# Shaping a nanobody interface against a DUF2958 protein

The starting design is a 124-residue nanobody (VHH) modelled against a DUF2958 domain-containing protein from Desulfovibrionaceae.

Target sequence: MTTKSKGLVPRMPRLYETEDTPADEKLIWAHFFFGDSHWYAAEFDGKDTFFGYAVLNGDMMNSEWGYFSLAELTELKVGPFVVCVEDGWRVREFKEVMSERHGGGWNG

Starting nanobody: QVQLVESGGGLVQPGGSLRLSCAASGFPFSYYIMNWVRQPPGKGLEWVSGISIGGGRTTYADSVEGRFTIIRDNDKKMVYLQMTSLKTEDTAVYYCAREKRRALFGSGGEFDVEGQGTQVTVSS

In silico complex, binder last:
């Protein structure tokens, strides 16, 4: 049971471990979503803080890299709807994810 | 230890040009949105310009758009502000500031002034 919980989160790089990797080439380890909002996680501090890329309400123009909180995502609710984690996520480079899901990498 | 060191200010005449520099050290520079802010004499801080972590998106206050250009070099950990067509109202102490973007609710990040700033004086 502890090995299962370690497979996803402990294997994601810690904050700043990918500092030398260009943003377009950073691997995305998880995808959270809520409607047209998306959070793509590249690094995690082991407790609460992700570094990754956010698209809010489908707004690619203002999408950007930044920090987001696991606790805040978990607590986000609008009526019966909550933030979901995409099952079966395949770890791959940010530019590949953006090309597949949003038609190209933006603000990078 | 976090350091932001601004330089390149000086005394110029209206219509002149200056290039400000900001040397960053002690933190993972490429993870921060960078901004220029300024403090005119006797007034509070006013935001001037911002640049995304990779440099692909730049933003400007209305009062400087078309005259100022923000640039960053992540390899050298530098931010620049190229200023042209300077006006007397551009007189201020200029600071670079790092911004930690919180992406969950779309709020702009908080930024801190951490350096000594560089004085720009535009006067006849």
């Amino acid at each position: 049971m502890t090995t299962k919980s370690k497979g996803l989160v402990p294997r994601m790089p810690r904050l700043y471990e990918t500092e030398d990797t260009p943003a377009d080439e950073k691997l995305i380890w998880a995808h959270f979503f809520f409607g047209d909002s998306h959070w793509y996680a590249a690094e995690f501090d082991g407790k609460d803080t992700f570094f990754g890329y956010a698209v809010l309400n489908g707004d690619m123009m203002n999408s950007e890299w930044g920090y987001f909180s696991l606790a805040e995502l978990t607590e986000l609710k609008v009526g019966p709807f909550v933030v979901c984690v995409e099952d079966g996520w395949r770890v791959r480079e940010f530019k590949e994810v953006m090309s597949e899901r949003h038609g190209g990498g933006w603000n990078g | 230890q976090v350091q932001l060191v601004e330089s390149g200010g000086g005394l110029v005449q209206p219509g002149g040009s200056l290039r400000l520099s900001c040397a960053a050290s002690g933190f993972p520079f490429s993870y921060y949105i960078m901004n220029w802010v300024r403090q005119p004499p006797g007034k509070g801080l006013e935001w001037v310009s911002g640049i995304s972590i990779g440099g692909g998106r730049t933003t400007y206050a209305d009062s400087v758009e078309g005259r100022f250009t923000i640039i960053r070099d992540n390899d050298k950990k530098m931010v620049y502000l190229q200023m042209t067509s300077l006006k007397t109202e551009d007189t201020a102490v200029y600071y670079c500031a790092r911004e930690k973007r919180r992406a969950l609710f779309g709020s702009g990040g908080e930024f801190d002034v951490e350096g000594q700033g560089t004085q720009v004086t535009v006067s006849s």

Every structure and binding outcome described here is computed rather than measured. Residues are numbered sequentially along each chain, not by an antibody scheme.

All three binding loops meet the target. In CDR1, binder Y31 sits among target Y16, E19, E43 and F51. In CDR2, binder I53 rests against target F51 and W65. CDR3 pairs its backbone with the target strand at Y67 and places binder L104 beside target W39, E72 and L73.

Each step changes the nanobody and is compared with the baseline, the best design so far.

## 1. Y31V

Q: What happens when valine replaces tyrosine 31 in CDR1?

A: Predicted binding is greatly reduced, so the baseline stands. The tyrosine lies against target Y16 and F51 and hydrogen-bonds to target T18, E43 and the E19 backbone. The variant cannot be placed reliably, plausibly because valine has neither the ring nor the hydroxyl.

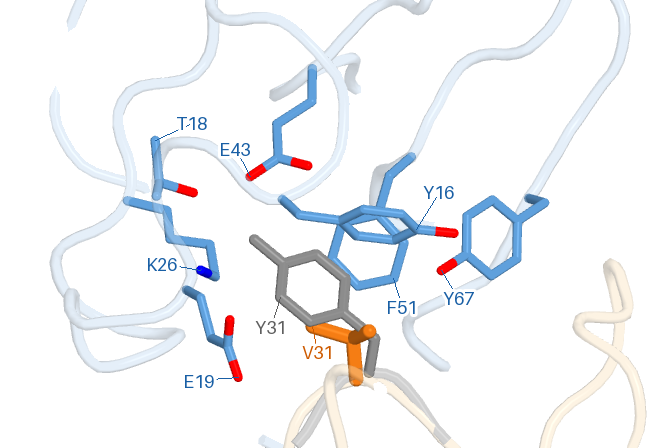
Y31V, with the variant laid onto the earlier pose, showing the old side chain in gray, the new in orange and target residues including Y16, E43 and F51 in blue. In every panel, a dashed line is a polar contact in that particular model; the text follows the consensus of the predictions, so the two can differ.

## 2. A103V

Q: How does the design respond to a larger side chain at CDR3 position 103?

A: Computed binding goes up, and A103V enters the baseline. Valine keeps alanine's backbone hydrogen bonds to target W39 and Y67 while adding contact with target A54, E64, G66 and F68. Its branched, nonpolar side chain probably fills spare room against these strands, outweighing a lost hydrogen bond from binder R57 to target N62.

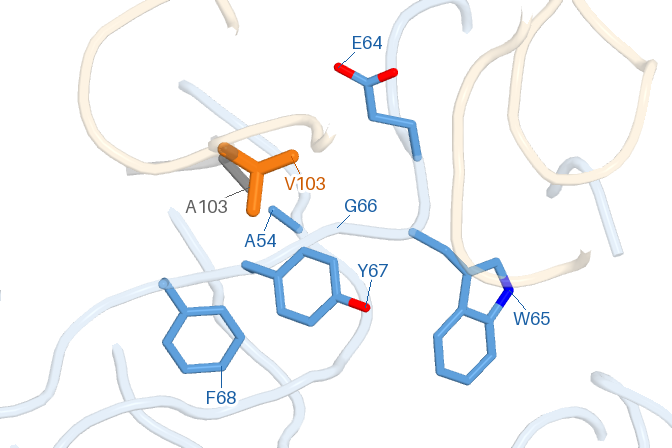
A103V with target A54, E64, G66 and F68.

## 3. Y31H

Q: What does histidine do in place of Y31?

A: The predicted effect is negative, and tyrosine stays. Histidine still touches target Y16, E19 and F51 and hydrogen-bonds to E43, but the bond to the target E19 backbone disappears. The shorter side chain seems to fit less completely, even though binder K77 gains a salt bridge with target E19.

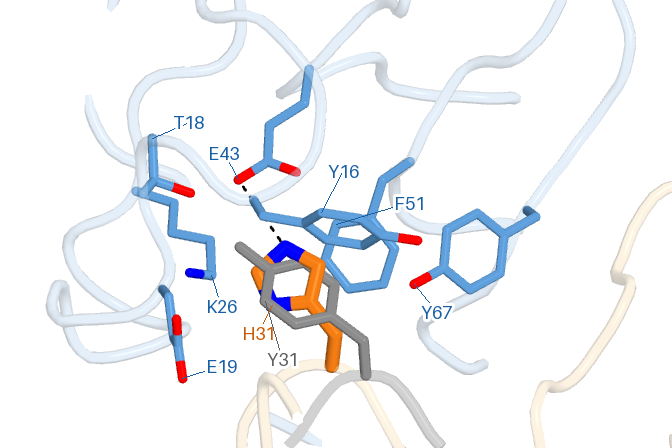
Y31H with target Y16, E19, E43 and F51.

## 4. R101I

Q: What follows from exchanging arginine 101 in CDR3 for isoleucine?

A: Computed binding goes down sharply, and the change is dropped. Arginine forms a salt bridge with target E64 while its backbone pairs with target Y67. No dependable pose emerges with isoleucine. Losing the charge may contribute, as may branching so close to the paired backbone.

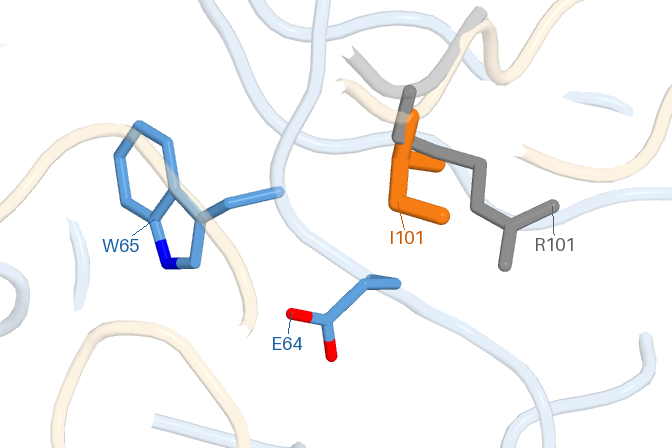
R101I with target E64 and W65.

## 5. S30M

Q: Does methionine at CDR1 position 30 make a difference?

A: Predicted binding is essentially unchanged, so serine remains. Serine only grazes target E19, whereas methionine reaches target K26, and binder R57 regains its hydrogen bond to target N62. These additions appear to count for little.

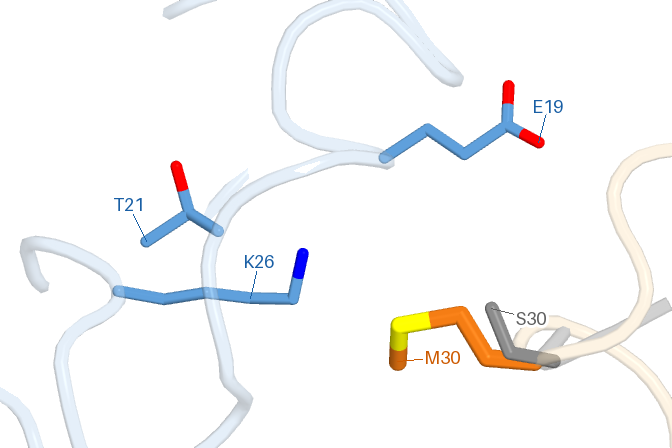
S30M with target E19, T21 and K26.

## 6. L104T

Q: How does threonine compare with leucine at CDR3 position 104?

A: Predicted binding is improved, and L104T joins A103V in the baseline. Leucine simply leans against target W39, E72 and L73. Threonine touches target F68 and L73, hydrogen-bonds to E72 and the S69 backbone, and bonds to target W39 through its own backbone. A small side chain with both a methyl and a hydroxyl seems to suit this partly polar junction of strand and helix.

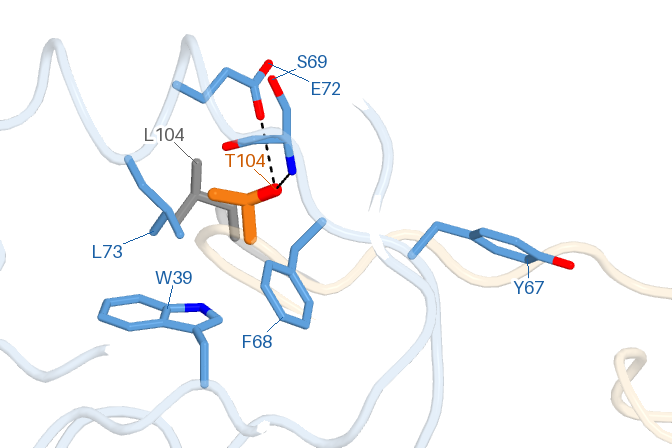
L104T with target W39, F68, S69, E72 and L73.

## 7. Y31F

Q: What if Y31 loses only its hydroxyl?

A: Computed binding goes down, and the baseline keeps tyrosine. Phenylalanine occupies the same site but loses the hydrogen bonds to target T18, E43 and the E19 backbone. A new bond from binder K100 to target Y16 does not compensate, suggesting that the hydroxyl matters in its own right.

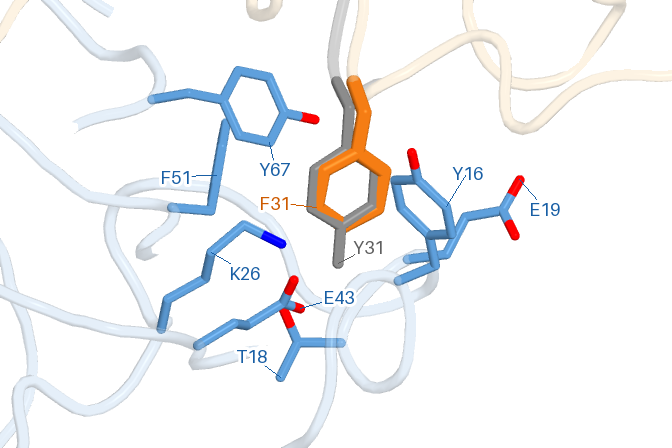
Y31F with target Y16, T18, E19 and E43.

## 8. R101M

Q: How does the long, uncharged methionine fare at position 101?

A: Predicted binding is reduced, so arginine stays. Backbone pairing with target Y67 survives, but the salt bridge and other contact with target E64 vanish. The penalty is milder than with isoleucine, consistent with a site that tolerates a flexible chain but prefers a positive one.

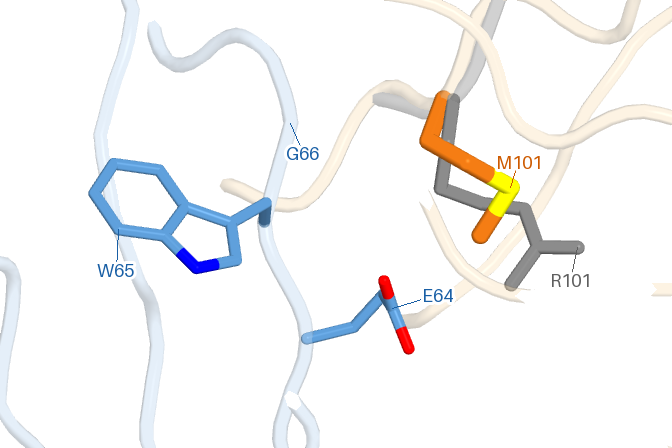
R101M with target E64, W65 and G66.

## 9. S107G

Q: What comes of removing the side chain at CDR3 position 107?

A: The predicted effect is about neutral, and the change is not kept. Serine hydrogen-bonds to target E64, while glycine makes no lasting contact. Elsewhere, binder T104 settles against target E72 and binder S30 loses a bond to the target E19 backbone. The bond from position 107 appears dispensable.

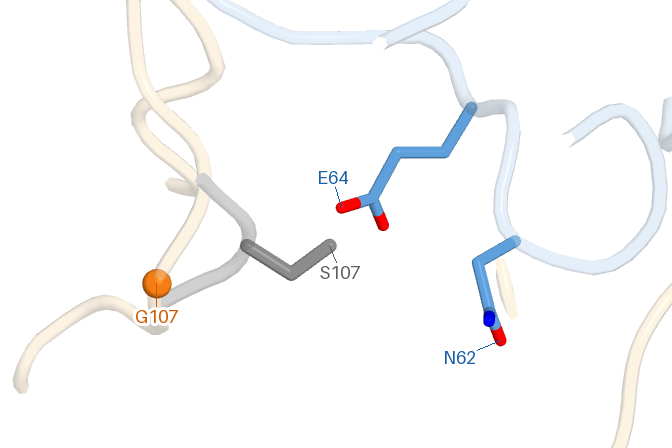
S107G with target N62 and E64.

## 10. S52Q

Q: What happens when serine 52 in CDR2 becomes the longer glutamine?

A: Computed binding stays about level, leaving the baseline as it is. A hydrogen bond to the target G108 backbone gives way to one with target E64, and binder T104 gains contact with target E72. Swapping polar partners looks like an even trade.

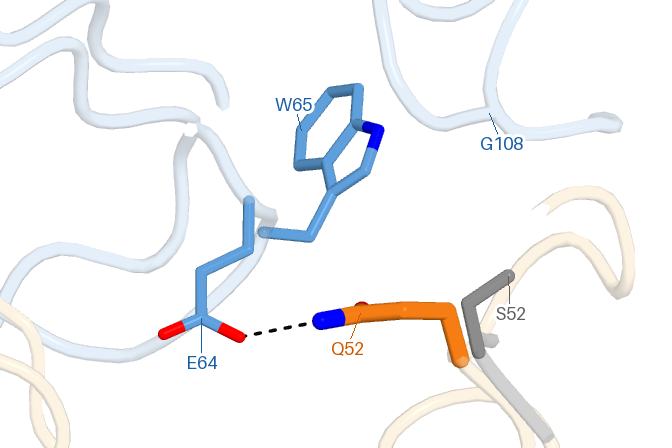
S52Q with target E64, W65 and G108.

## 11. G106R

Q: What does a positive charge do at CDR3 position 106?

A: Predicted binding is effectively unchanged, and glycine is retained. Both residues merely brush target L56, so arginine apparently finds no partner. Binder T104 gains contact with target E72, while binder S30 loses its bond to the target E19 backbone.

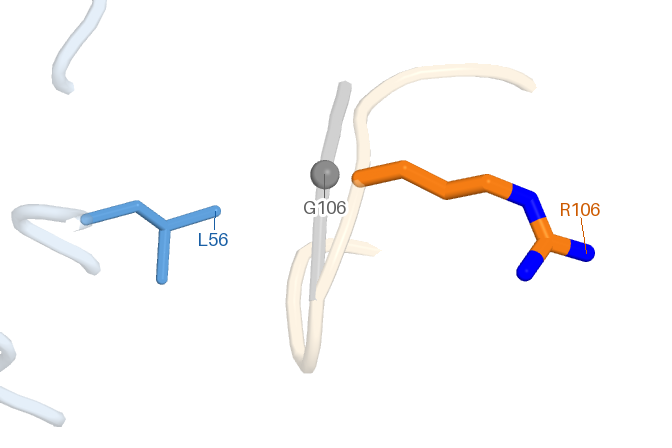
G106R with target L56.

## 12. Y31E

Q: How does the design respond to glutamate at position 31?

A: The predicted effect is strongly negative, and Y31 stays. Glutamate keeps contact with target E19 and F51, adding a salt bridge to target K26 and a backbone hydrogen bond to target Y67. However, it loses target Y16 and the bonds to T18 and E43, and brings its negative charge close to E43. That repulsion and the missing ring probably outweigh the gains.

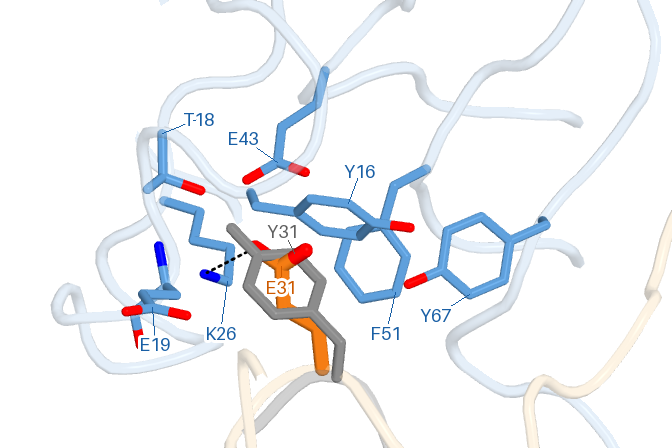
Y31E with target Y16, K26, E43 and F51.

## 13. G106F

Q: What about an aromatic ring at position 106?

A: Computed binding holds roughly steady, so the baseline stands. Like glycine, phenylalanine only skims target L56, although binder T104 gains contact with target E72. Together with G106R, this suggests a position that accepts bulk without using it.

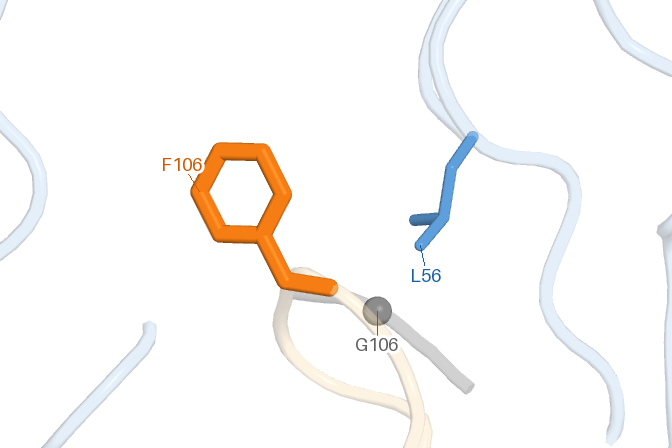
G106F with target L56.

## 14. S107N

Q: How does asparagine compare with serine at binder position 107?

A: Predicted binding is about the same, and serine stays. The hydrogen bond to target E64 is replaced by glancing contact with target N62 and E64. As with glycine, losing that bond seems to cost little.

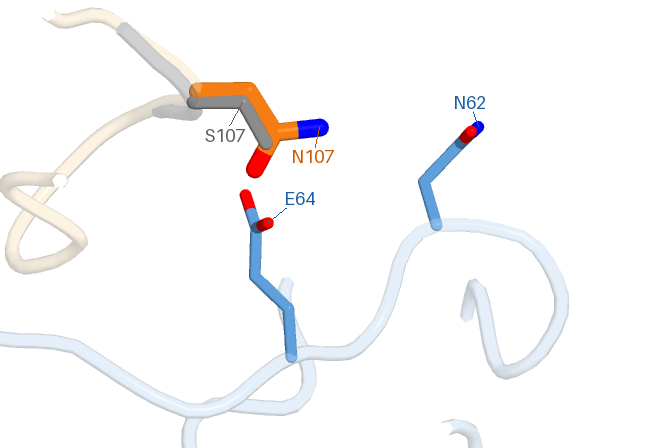
S107N with target N62 and E64.

## 15. Y31F+G56A

Q: What happens when Y31F is combined with alanine at CDR2 position 56?

A: Computed binding goes down steeply, and neither change is kept. In the baseline, binder Y31 hydrogen-bonds to target T18, E19 and E43, while binder G56 hardly reaches target G108. The variant has no reliable placement. It fares worse than Y31F alone, suggesting an added cost from G56A in this pairing, though the contacts do not show why.

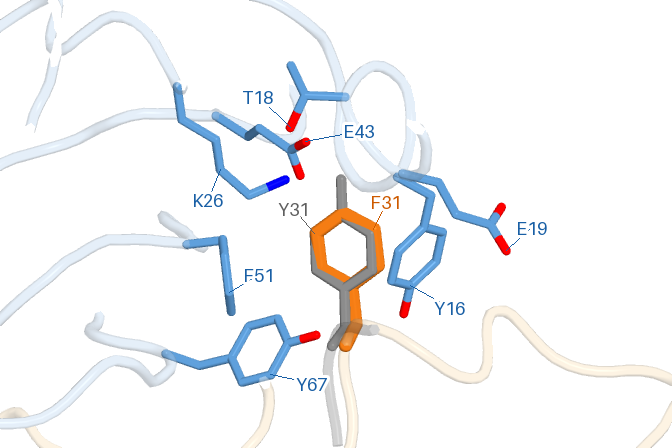
Y31F with target T18, E19, E43 and F51.

## 16. F29L+G54F

Q: What results from leucine at CDR1 position 29 together with phenylalanine at CDR2 position 54?

A: Predicted binding is greatly improved, and both changes enter the baseline. Binder G54 scarcely meets target G108, whereas F54 lies against target A23, W65 and G108. Position 29 goes from faint contact with target E19 to no stable contact. Binder Y32 gains a hydrogen bond to target Y16 and binder R57 one to the target M61 backbone, while binder S30 loses its bond to target E19.

Covering nonpolar surface with the new ring is a plausible explanation, but neither change is tested alone, so the credit belongs to the pair.

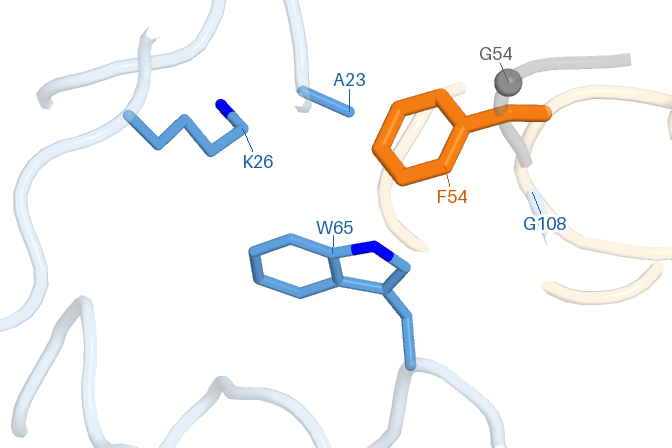
G54F with target A23, K26, W65 and G108.

## 17. T104P

Q: What does proline do at position 104?

A: Predicted binding is heavily reduced, so threonine remains. Its hydrogen bonds to target W39, S69 and E72 disappear, and proline rests against target L56 instead. Binder V103 also loses its bond to target W39, and binder S107 its bond to target E64. Proline has no hydroxyl or backbone NH, and its rigid ring probably reshapes the loop.

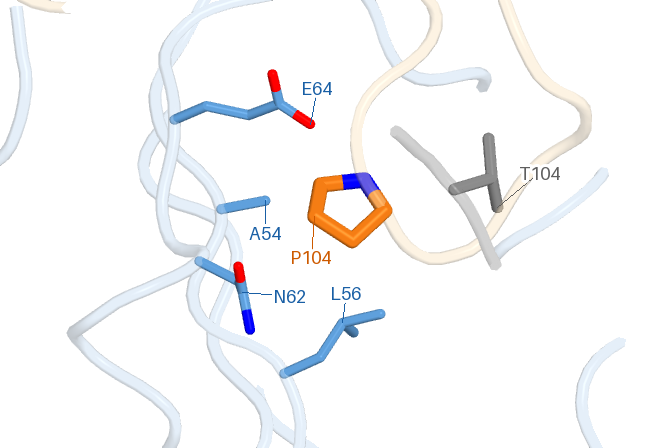
T104P, with the old binder laid onto the new pose, near target A54, L56, N62 and E64.

## 18. I53H

Q: How does histidine fare in place of isoleucine 53 in CDR2?

A: The predicted effect is positive, and I53H is carried forward. Both residues sit against target F51 and W65, and binder Y31 gains a backbone hydrogen bond to target Y67. A flat ring may fit these aromatic neighbors better, but the contacts at position 53 do not by themselves explain the gain.

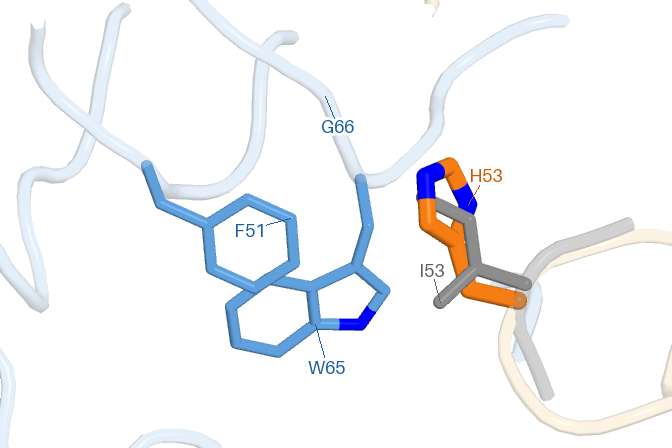
I53H with target F51, W65 and G66.

## 19. F105Y

Q: What if phenylalanine 105 in CDR3 gains a hydroxyl?

A: Computed binding is practically unchanged, and phenylalanine stays. Tyrosine keeps the contact with target E72 and L76 and adds a hydrogen bond to the E72 backbone, while binder T104 loses contact with target F68. The gain and loss may cancel.

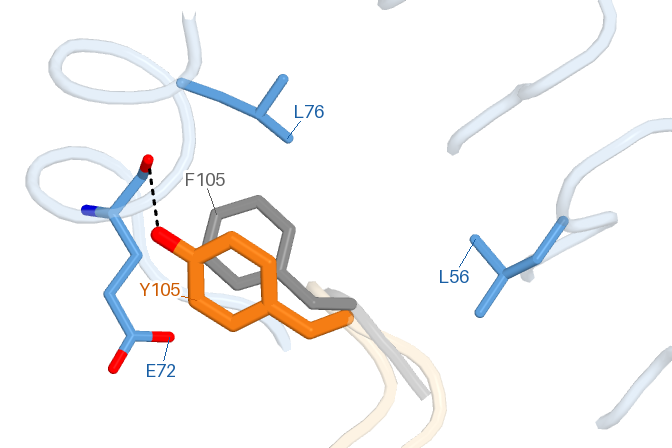
F105Y with target L56, E72 and L76.

## The resulting design

The best design overall is the baseline from step 18, carrying F29L+I53H+G54F+A103V+L104T. Its predicted binding is greatly improved over the start, and its interface is modelled with confidence.

Final sequence: QVQLVESGGGLVQPGGSLRLSCAASGFPLSYYIMNWVRQPPGKGLEWVSGISHFGGRTTYADSVEGRFTIIRDNDKKMVYLQMTSLKTEDTAVYYCAREKRRVTFGSGGEFDVEGQGTQVTVSS

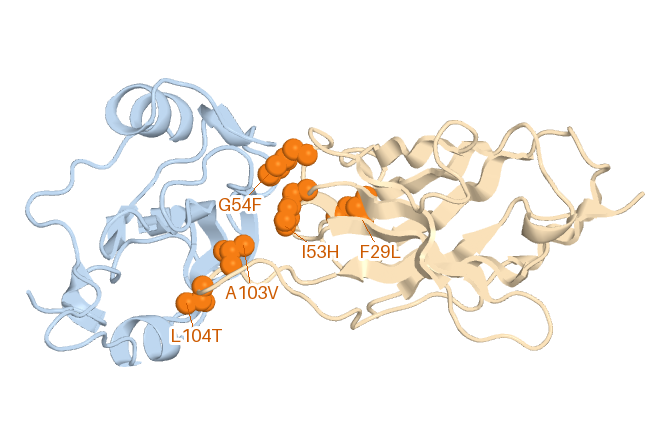
The whole final complex, with the target in pale blue, the binder in pale orange and side chains that differ from the start as orange spheres.

## What this target wants from a binder

In CDR1, the predictions favor tyrosine at position 31, with a ring for target Y16 and F51 and a hydroxyl for the polar groups around target E19 and E43. In CDR2, they favor rings near target W65: histidine at 53 and phenylalanine at 54, the latter supported only in combination with L29.

In CDR3, they favor a backbone paired with target Y67, carrying arginine at 101 for target E64, a compact nonpolar valine at 103 and a hydrogen-bonding threonine at 104. Either phenylalanine or tyrosine serves at 105. Binder positions 30, 52, 106 and 107 are indifferent to the changes tried, so an extra contact need not raise predicted binding.

The predictions argue against shortening Y31, removing its hydroxyl (especially alongside G56A) or replacing it with an acid beside target E43. They also disfavor uncharged, nonpolar replacements for R101 and proline at 104.